# Mutating a helical minibinder against UreG

The starting design was an 83-residue helical minibinder, modelled with its first, second and fourth helices against a loop-rich surface of the urease accessory protein UreG from Arcobacteraceae. Every structure and every effect on binding described here was computed, not measured.

Target sequence: MSLKIGIAGPVGSGKTSLIESLTNLLKDKYSLGIVTNDIYTTEDANYLKKTLDLDNERIIGVETGGCPHTAIRDDISMNQKAVVELEEKFNPDIVFVESGGDNLSATFSYELIDYYIYVIDVAQGADIPRKKGAGLLFSDLLIVNKTDLAPYVEIDLVDMQIDVKENRKNKPYVFISKKEPQTLNQVVSWIEALI

Starting binder: NAKGYRQAMRVVMQLGEDLFDLQVKVYDAAQDGNLQAYLDAINQVLAIAKERGDTESGEELLKVLKSFLPKADYERVKAAYQQ

Predicted complex (target, then binder):
């Protein structure tokens, strides 16, 4: 039985890049599988297959039909099949399941995933959008990504951290930047506490 | 029973973002440990699932609730849904 972690968030928040970074930090210690979702394509899976030193068969791209309102149960079924395939073939410790765009925003079947991460970037966090409220409030971990961009988009991270803390109450959140790799250790620690 | 509450919340979210205010009530009651507020909000969710004819979501939520709610509370919720 693998630990299944869903990764959701708006387009451009850095979900695929986060999976890449986490995989590189975890693959020497844990057996990993990756399922990606894209509308009309498998571009995220193809990117990960090219950039990761990981057996390509551990990365399954799921192509969704592009209608998020009617496809949620179909997407769940296709993702369940991909996860079962990975479990049967590799018996992974951890499977990452990336949502396509925001069409699975904060919502994953409990049969598909155990925990989910919601990822926003610093620009999106400054305009905490009402349509992303569920991911901000209900996710098992909130990640505010790309914090190194805050000066360039005129964002006060102190104010944002106050807003995030108020909305999260007691739920965990982290602020990270790929350009500050030590910040990713917070995510790794959160994942390892779940194993 | 953090696992049960997480699973139930995901089923509640699957009913749609148009129920966001009710989803917040379910979530907050669980976080606060307020069982009565939780059951009241859950009954509203199940009533909506029934009104919409979404028997799959209603049965799924009942299945998850059975796994962690005290038996008497589960039976009351189930009975209300089945009326």
């Amino acid at each position: 039985m693998s630990l299944k972690i869903g990764i959701a968030g708006p387009v451009g928040s850095g979900k695929t890049s986060l999976i890449e970074s986490l995989t590189n930090l975890l693959k020497d210690k844990y057996s990993l599988g990756i399922v990606t979702n894209d509308i009309y394509t498998t571009e995220d899976a193809n990117y990960l297959k090219k950039t990761l030193d990981l057996d390509n068969e551990r990365i399954i791209g799921v192509e969704t039909g592009g209608c998020p309102h009617t496809a949620i149960r179909d997407d769940i079924s296709m993702n369940q099949k991909a996860v079962v395939e990975l479990e049967e073939k590799f018996n992974p410790d951890i499977v990452f399941v990336e949502s396509g765009g925001d069409n699975l925003s904060a919502t994953f079947s409990y049969e598909l995933i155990d925990y989910y991460i919601y990822v926003i970037d610093v620009a999106q966090g400054a305009d905490i959008p009402r349509k992303k409220g569920a991911g901000l409030l209900f996710s098992d971990l909130l990640i505010v990504n790309k914090t190194d961009l805050a000066p360039y988009v005129e964002i006060d991270l102190v104010d944002m951290q106050i807003d995030v803390k108020e909305n999260r109450k007691n739920k965990p959140y982290v602020f990270i930047s790929k350009k500050e790799p030590q910040t990713l250790n917070q995510v790794v620690s959160w994942i390892e506490a779940l194993i | 029973n953090a696992k049960g509450y997480r699973q139930a919340m995901r089923v509640v979210m699957q009913l749609g973002e148009d129920l966001f205010d009710l989803q917040v009530k379910v979530y907050d009651a669980a976080q606060d440990g307020n069982l009565q507020a939780y059951l009241d909000a859950i009954n509203q969710v199940l009533a909506i699932a029934k009104e919409r004819g979404d028997t799959e979501s209603g049965e799924e939520l009942l299945k998850v609730l059975k796994s962690f709610l005290p038996k008497a509370d589960y039976e009351r919720v189930k009975a209300a849904y089945q009326q």

Two aromatic residues of the target organized the interface. Tyr110 was surrounded by the binder's Gln7, Arg10 and Val11 from helix 1, and Glu60 and Val64 from helix 4. Phe138 lay among the binder's Met9 and Met13 from helix 1, and Phe20, Gln23, Val24 and Tyr27 from helix 2. Around these patches, binder Arg10, Asp28 and Glu56 formed salt bridges with target Asp140, Lys169 and Arg73, respectively.

Each step mutated the working design, meaning the best design up to that point.

## Step 1: Arg6Val

Arg6Val underperformed the starting design in silico by a wide margin. The arginine, on helix 1, had rested against target Tyr115, and with valine the binder could not be placed reliably on UreG. A short, branched side chain probably lacked the reach to cover that ring. Arg6 stayed.

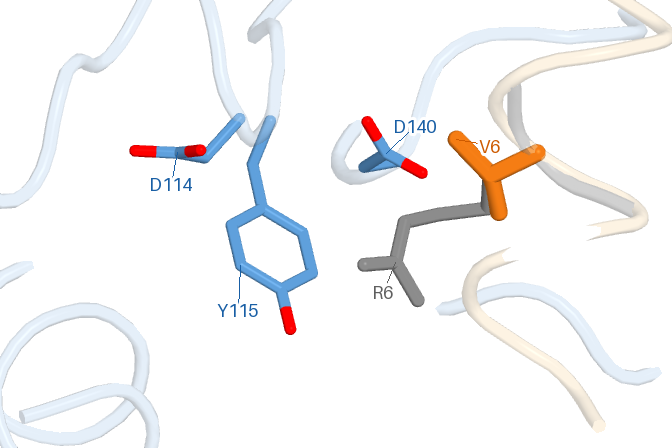
Arg6Val laid onto the earlier design's pose, with the old side chain in gray, the new one in orange, and target Asp114, Tyr115 and Asp140 in blue. In every panel, a dashed line is a polar contact in that particular model; the text goes by what most predictions agree on, which may be fewer bonds.

## Step 2: Gln7Val

Gln7Val underperformed in silico and was dropped. Gln7 had been part of helix 1's contact with target Tyr110. The variant gave no dependable model of the complex, so any explanation is tentative, but valine is less flexible than glutamine, cannot hydrogen-bond through its side chain and is less at home in a helix.

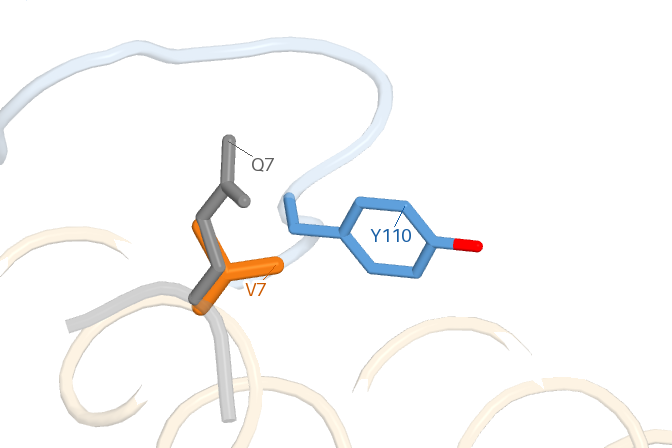
Gln7Val beside target Tyr110.

## Step 3: Arg10Lys+Gln31Met+Glu60Asp

Together, Arg10Lys+Gln31Met+Glu60Asp underperformed in silico, and none was kept. Binder Arg10 had lain against target Tyr110, hydrogen-bonded to the backbone of Ile113 and Asp114, and paired with Asp140. Binder Gln31, on helix 2, only grazed target Lys171, while Glu60 on helix 4 met Tyr110.

The variant's placement was uncertain. Lysine keeps arginine's charge but lacks its flat, hydrogen-bond-rich tip, a plausible cost, although the loss cannot be assigned to any one mutation.

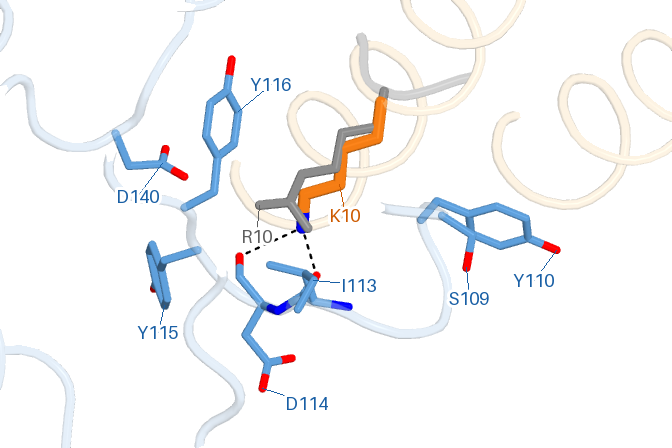
Arg10Lys with target residues including Tyr110, Ile113, Asp114 and Asp140.

## Step 4: Gln23Ala

With Gln23Ala, the design badly underperformed in silico. Gln23 had leaned on target Phe138 from helix 2, and trimming it to a methyl group left no convincing docked arrangement. Alanine suits helices well, so lost coverage of the ring seems a likelier cause than a damaged helix. The glutamine was retained.

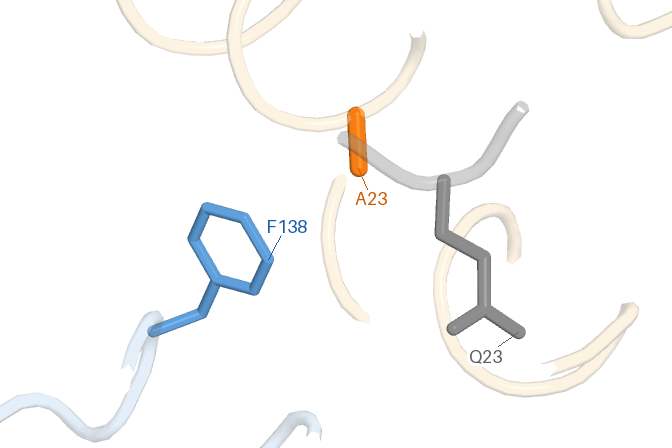
Gln23Ala next to target Phe138.

## Step 5: Gln7Phe

Gln7Phe underperformed the working design in silico and was set aside. A phenylalanine could in principle stack on target Tyr110, where the glutamine had rested, but no well-defined complex emerged. Since both a small and a large hydrophobic residue fell short, position 7 may prefer something flexible and polar.

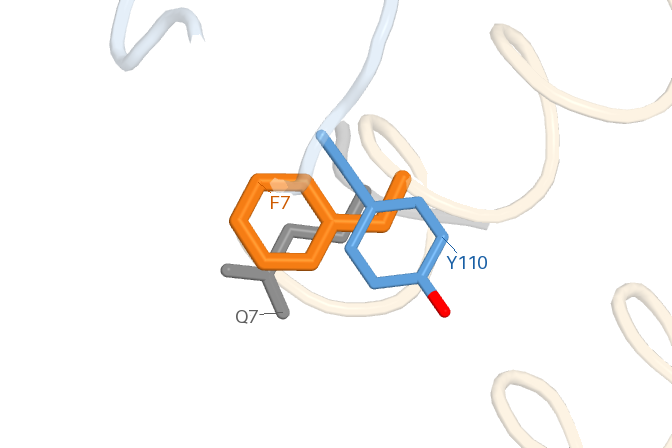
Gln7Phe with target Tyr110.

## Step 6: Met9Phe

Met9Phe underperformed in silico, leaving the starting sequence as the working design. Met9 had reached from helix 1 to target Phe138, and the variant's contacts could not be read with confidence. Methionine can bend around an aromatic ring in a way that a rigid phenylalanine perhaps could not.

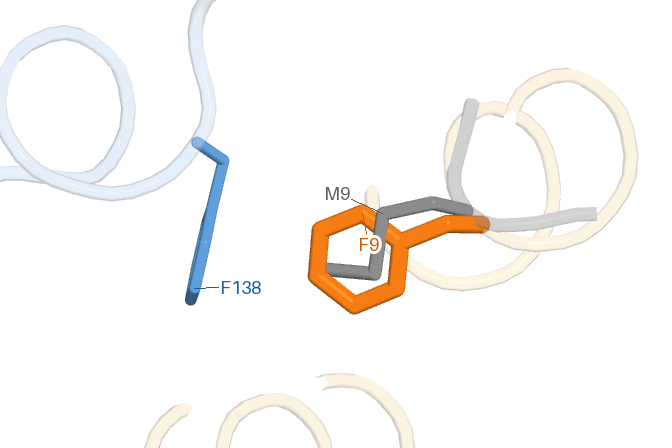
Met9Phe alongside target Phe138.

## Step 7: Met13Glu

Met13Glu outperformed the starting design in silico and was carried forward. From helix 1, the methionine had touched target Thr107, Ala134 and Phe138. Glutamate kept the Phe138 contact and added a hydrogen bond to target Tyr116. Meanwhile, binder Arg10 lost its hydrogen bonds to the backbone of target Ile113 and Asp114.

The trade may have paid because glutamate serves both neighbors: its methylene groups can lie against a ring while its carboxylate accepts a hydrogen bond from a tyrosine hydroxyl.

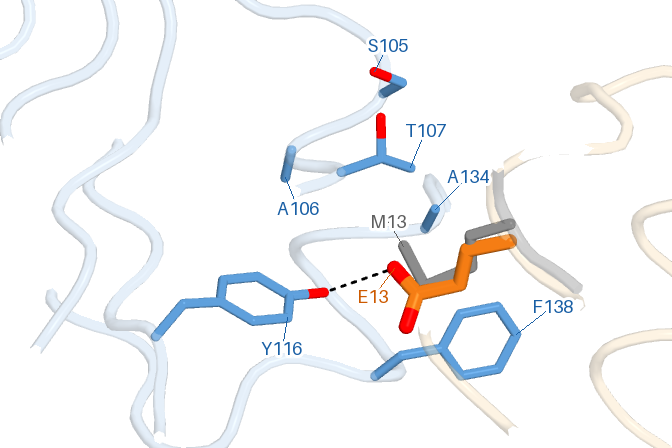
Met13Glu among target residues including Thr107, Tyr116, Ala134 and Phe138.

## Step 8: Tyr27Leu+Lys63Phe+Val64Trp

In silico, Tyr27Leu+Lys63Phe+Val64Trp greatly underperformed the new working design and was discarded. Binder Tyr27 had contacted target Phe138 and Lys171. On helix 4, Lys63 had formed a salt bridge with target Glu111, and Val64 had sat against target Tyr110.

No trustworthy pose remained. Removing a charge pair or crowding Tyr110 with tryptophan could each have hurt, but their effects cannot be separated from each other or from the change at position 27.

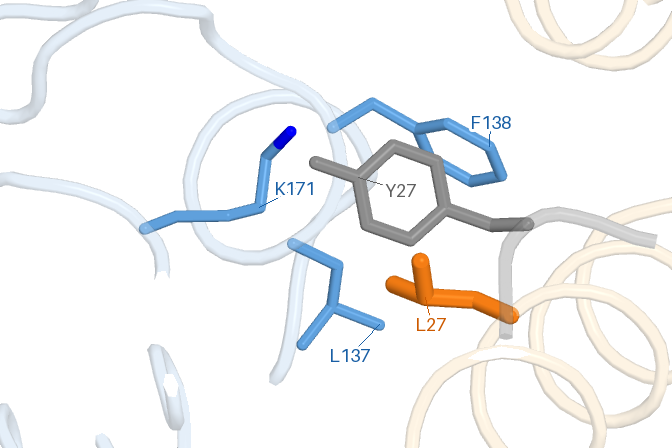
Tyr27Leu with target Leu137, Phe138 and Lys171.

## Step 9: Arg6Trp

Arg6Trp underperformed heavily in silico. In the working design, Arg6 both touched target Tyr115 and hydrogen-bonded to the backbone of target Asp114. With tryptophan, as with valine, the binder's position was unresolved. Bulk was apparently no substitute for a long, flexible, positively charged side chain, and the arginine remained.

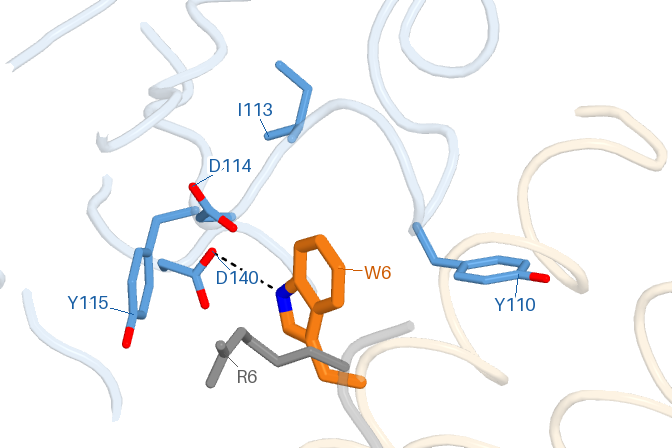
Arg6Trp with target residues including Asp114, Tyr115 and Asp140.

## Step 10: Glu17Leu

The Glu17Leu variant underperformed in silico and was not kept. Glu17, in the loop after helix 1, had hydrogen-bonded to target Ser105 at the start but by now had no consistent partner. Leucine reached target Gly133 and Ala134, while binder Phe20 lost its contact with Gly133. The new packing may have come at a neighbor's expense, though the contacts do not settle the cause.

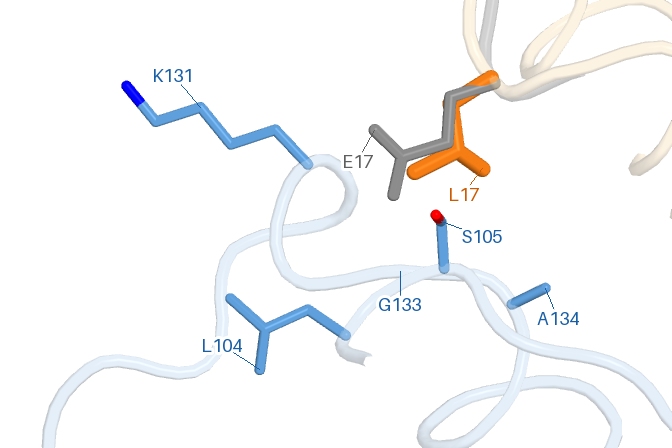
Glu17Leu with target residues including Ser105, Gly133 and Ala134.

## Step 11: Leu19Ala+Ile48Val+Glu60Met

Leu19Ala+Ile48Val+Glu60Met outperformed the working design in silico, and all three joined Met13Glu. Binder positions 19, in the loop, and 48, on helix 3, made no lasting contact with UreG before or after. Met60 lay against target Tyr110 as the glutamate had, and binder Glu13 gained a contact with target Thr107.

Methionine offers the ring a more hydrophobic partner and removes a negative charge that had been near target Glu111 in the starting design. That could explain the gain, but the other two mutations may also have helped by adjusting the fold.

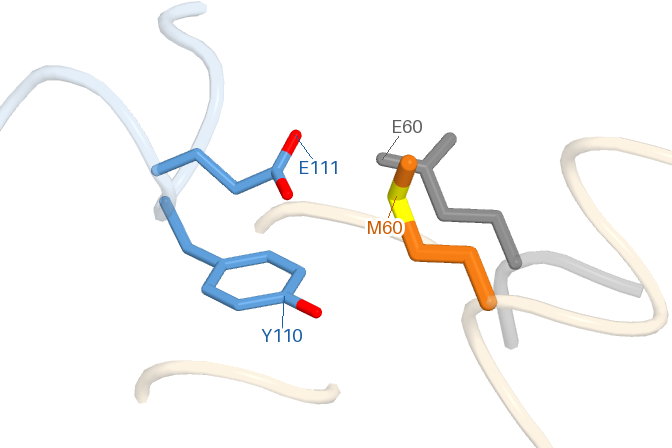
Glu60Met beside target Tyr110 and Glu111.

## Step 12: Glu17Asp

Glu17Asp roughly matched the working design in silico and was not adopted. The loop glutamate now just brushed target Ser105, and the shorter aspartate found no regular partner. Taken with the leucine result, this suggests that polarity or charge mattered more here than reach.

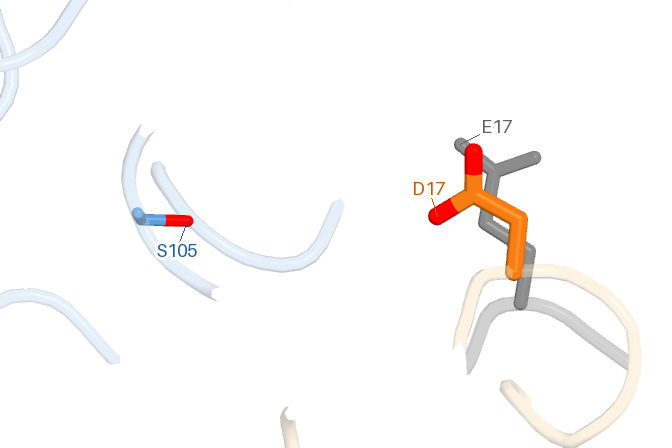
Glu17Asp with target Ser105.

## Step 13: Tyr27Asp

Tyr27Asp outperformed in silico and became part of the working design. The tyrosine on helix 2 had rested against target Phe138 and Lys171. Aspartate still touched Phe138 and turned the lysine contact into a salt bridge, while binder Arg6 picked up a contact with target Asp140.

With binder Asp28 facing target Lys169, the helix now presented adjacent acids to a positively charged loop. That charge match is the likely source of the improvement.

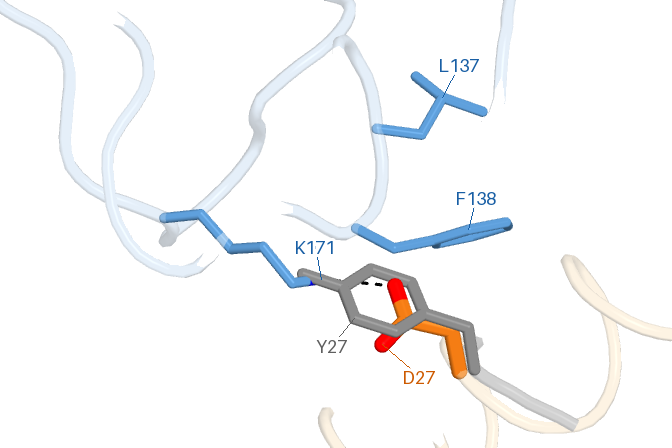
Tyr27Asp near target Leu137, Phe138 and Lys171.

## Step 14: Asp27Val

Asp27Val sharply underperformed in silico, so the aspartate stayed. Valine preserved the contact with target Phe138 but could not pair with Lys171. Elsewhere, target Arg73 gained a salt bridge with binder Glu56 and lost its contact with binder Gln14. Because valine is close to aspartate in size, the result supports the idea that charge was what position 27 contributed.

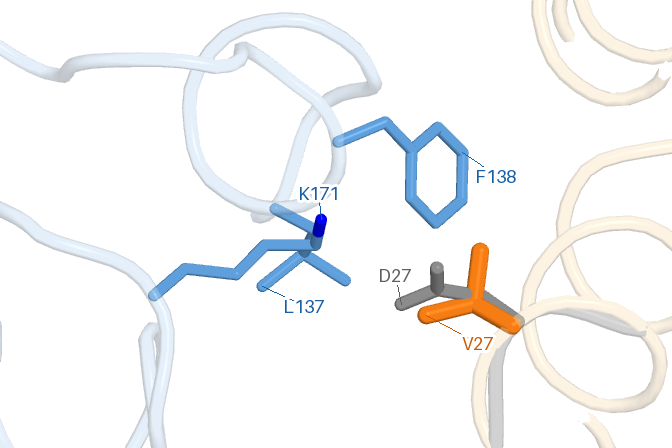
Asp27Val with target Leu137, Phe138 and Lys171.

## Step 15: Gln23Trp

Gln23Trp underperformed in silico by a large margin and was rejected. The glutamine had bordered target Phe138, whereas the tryptophan variant had no credible docked position. If alanine was too small for this spot on helix 2, tryptophan was probably too large. Both also lack glutamine's amide.

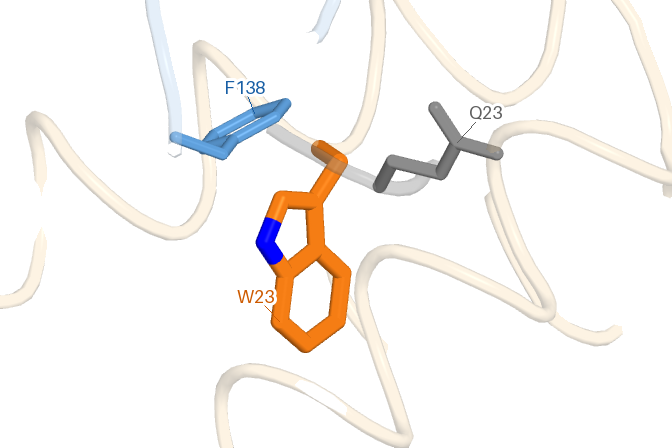
Gln23Trp beside target Phe138.

## Step 16: Phe20Val

Phe20Val came out about level with the working design in silico, and Phe20 was kept. From helix 2, the ring had spread across target Lys132, Gly133, Leu137 and Phe138, while valine only skimmed Lys132 and Leu137. The contacts do not explain why giving up so much packing cost so little.

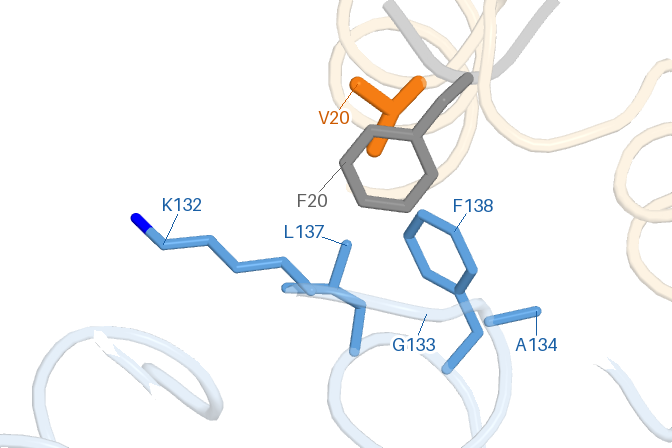
Phe20Val with target Lys132, Gly133, Ala134, Leu137 and Phe138.

## Step 17: Val11Phe+Glu17Asp+Gln31Asp

The combination Val11Phe+Glu17Asp+Gln31Asp severely underperformed in silico and was dropped. Binder Val11 had sat against target Tyr110. Binder Glu17 had lightly touched target Leu104, and binder Gln31 had been at the fringe of target Lys169, Asn170 and Lys171.

The variant could not be positioned with confidence. Glu17Asp alone had been neutral in an earlier working design, which points toward the other two mutations. Phenylalanine may have crowded Tyr110, but neither it nor Gln31Asp was tested alone.

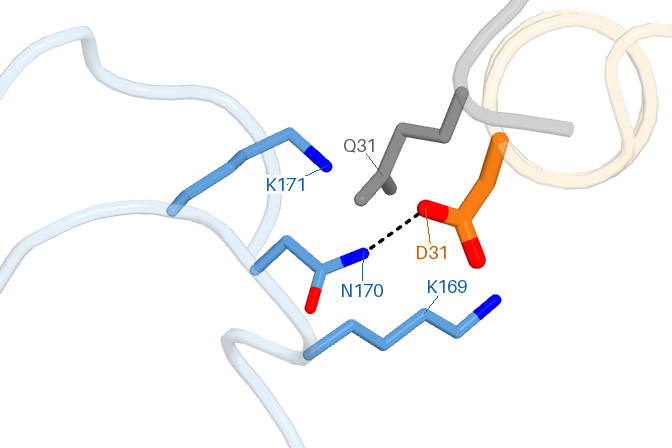
Gln31Asp with target Lys169, Asn170 and Lys171.

## The final design

The best design was the one from step 13, carrying Met13Glu+Leu19Ala+Tyr27Asp+Ile48Val+Glu60Met. It far outperformed the starting design in silico, and its interface was predicted with confidence.

Final binder: NAKGYRQAMRVVEQLGEDAFDLQVKVDDAAQDGNLQAYLDAINQVLAVAKERGDTESGEMLLKVLKSFLPKADYERVKAAYQQ

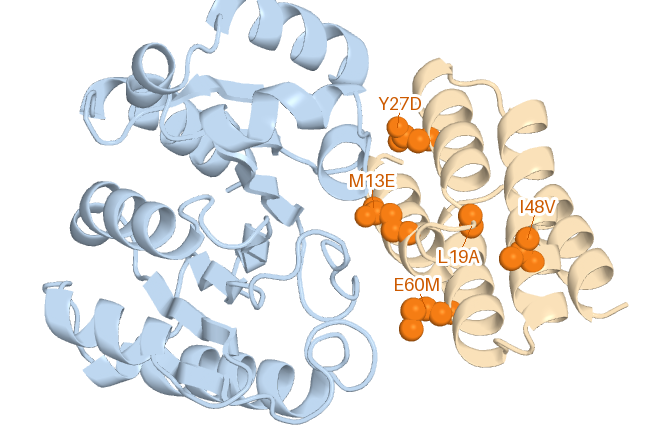
The final complex, with UreG in pale blue, the binder in pale orange and the side chains that differ from the start as orange spheres.

## What UreG wants from a binder

The predictions favor a binder that surrounds target Tyr110 and Phe138 with mostly non-aromatic side chains. The binder's Gln7, Arg10, Val11, Met60 and Val64 covered Tyr110, and its Met9, Glu13, Phe20, Gln23, Val24 and Asp27 covered Phe138. Methionine at 60 was favored only as part of a combination.

They also favor matching the polar groups beside those rings: glutamate at binder position 13 for target Tyr116, acids at 27 and 28 for target Lys171 and Lys169, and arginines at 6 and 10 for target Asp140 and nearby backbone. Binder position 20 tolerated valine, and position 17 accepted either acid.

The changes to avoid in the binder, according to the predictions, are hydrophobic replacements for Arg6, Gln7, Glu17, Gln23 or Asp27, and extra aromatic bulk at the interface. Every variant that introduced a phenylalanine or tryptophan, alone or in combination, underperformed in silico.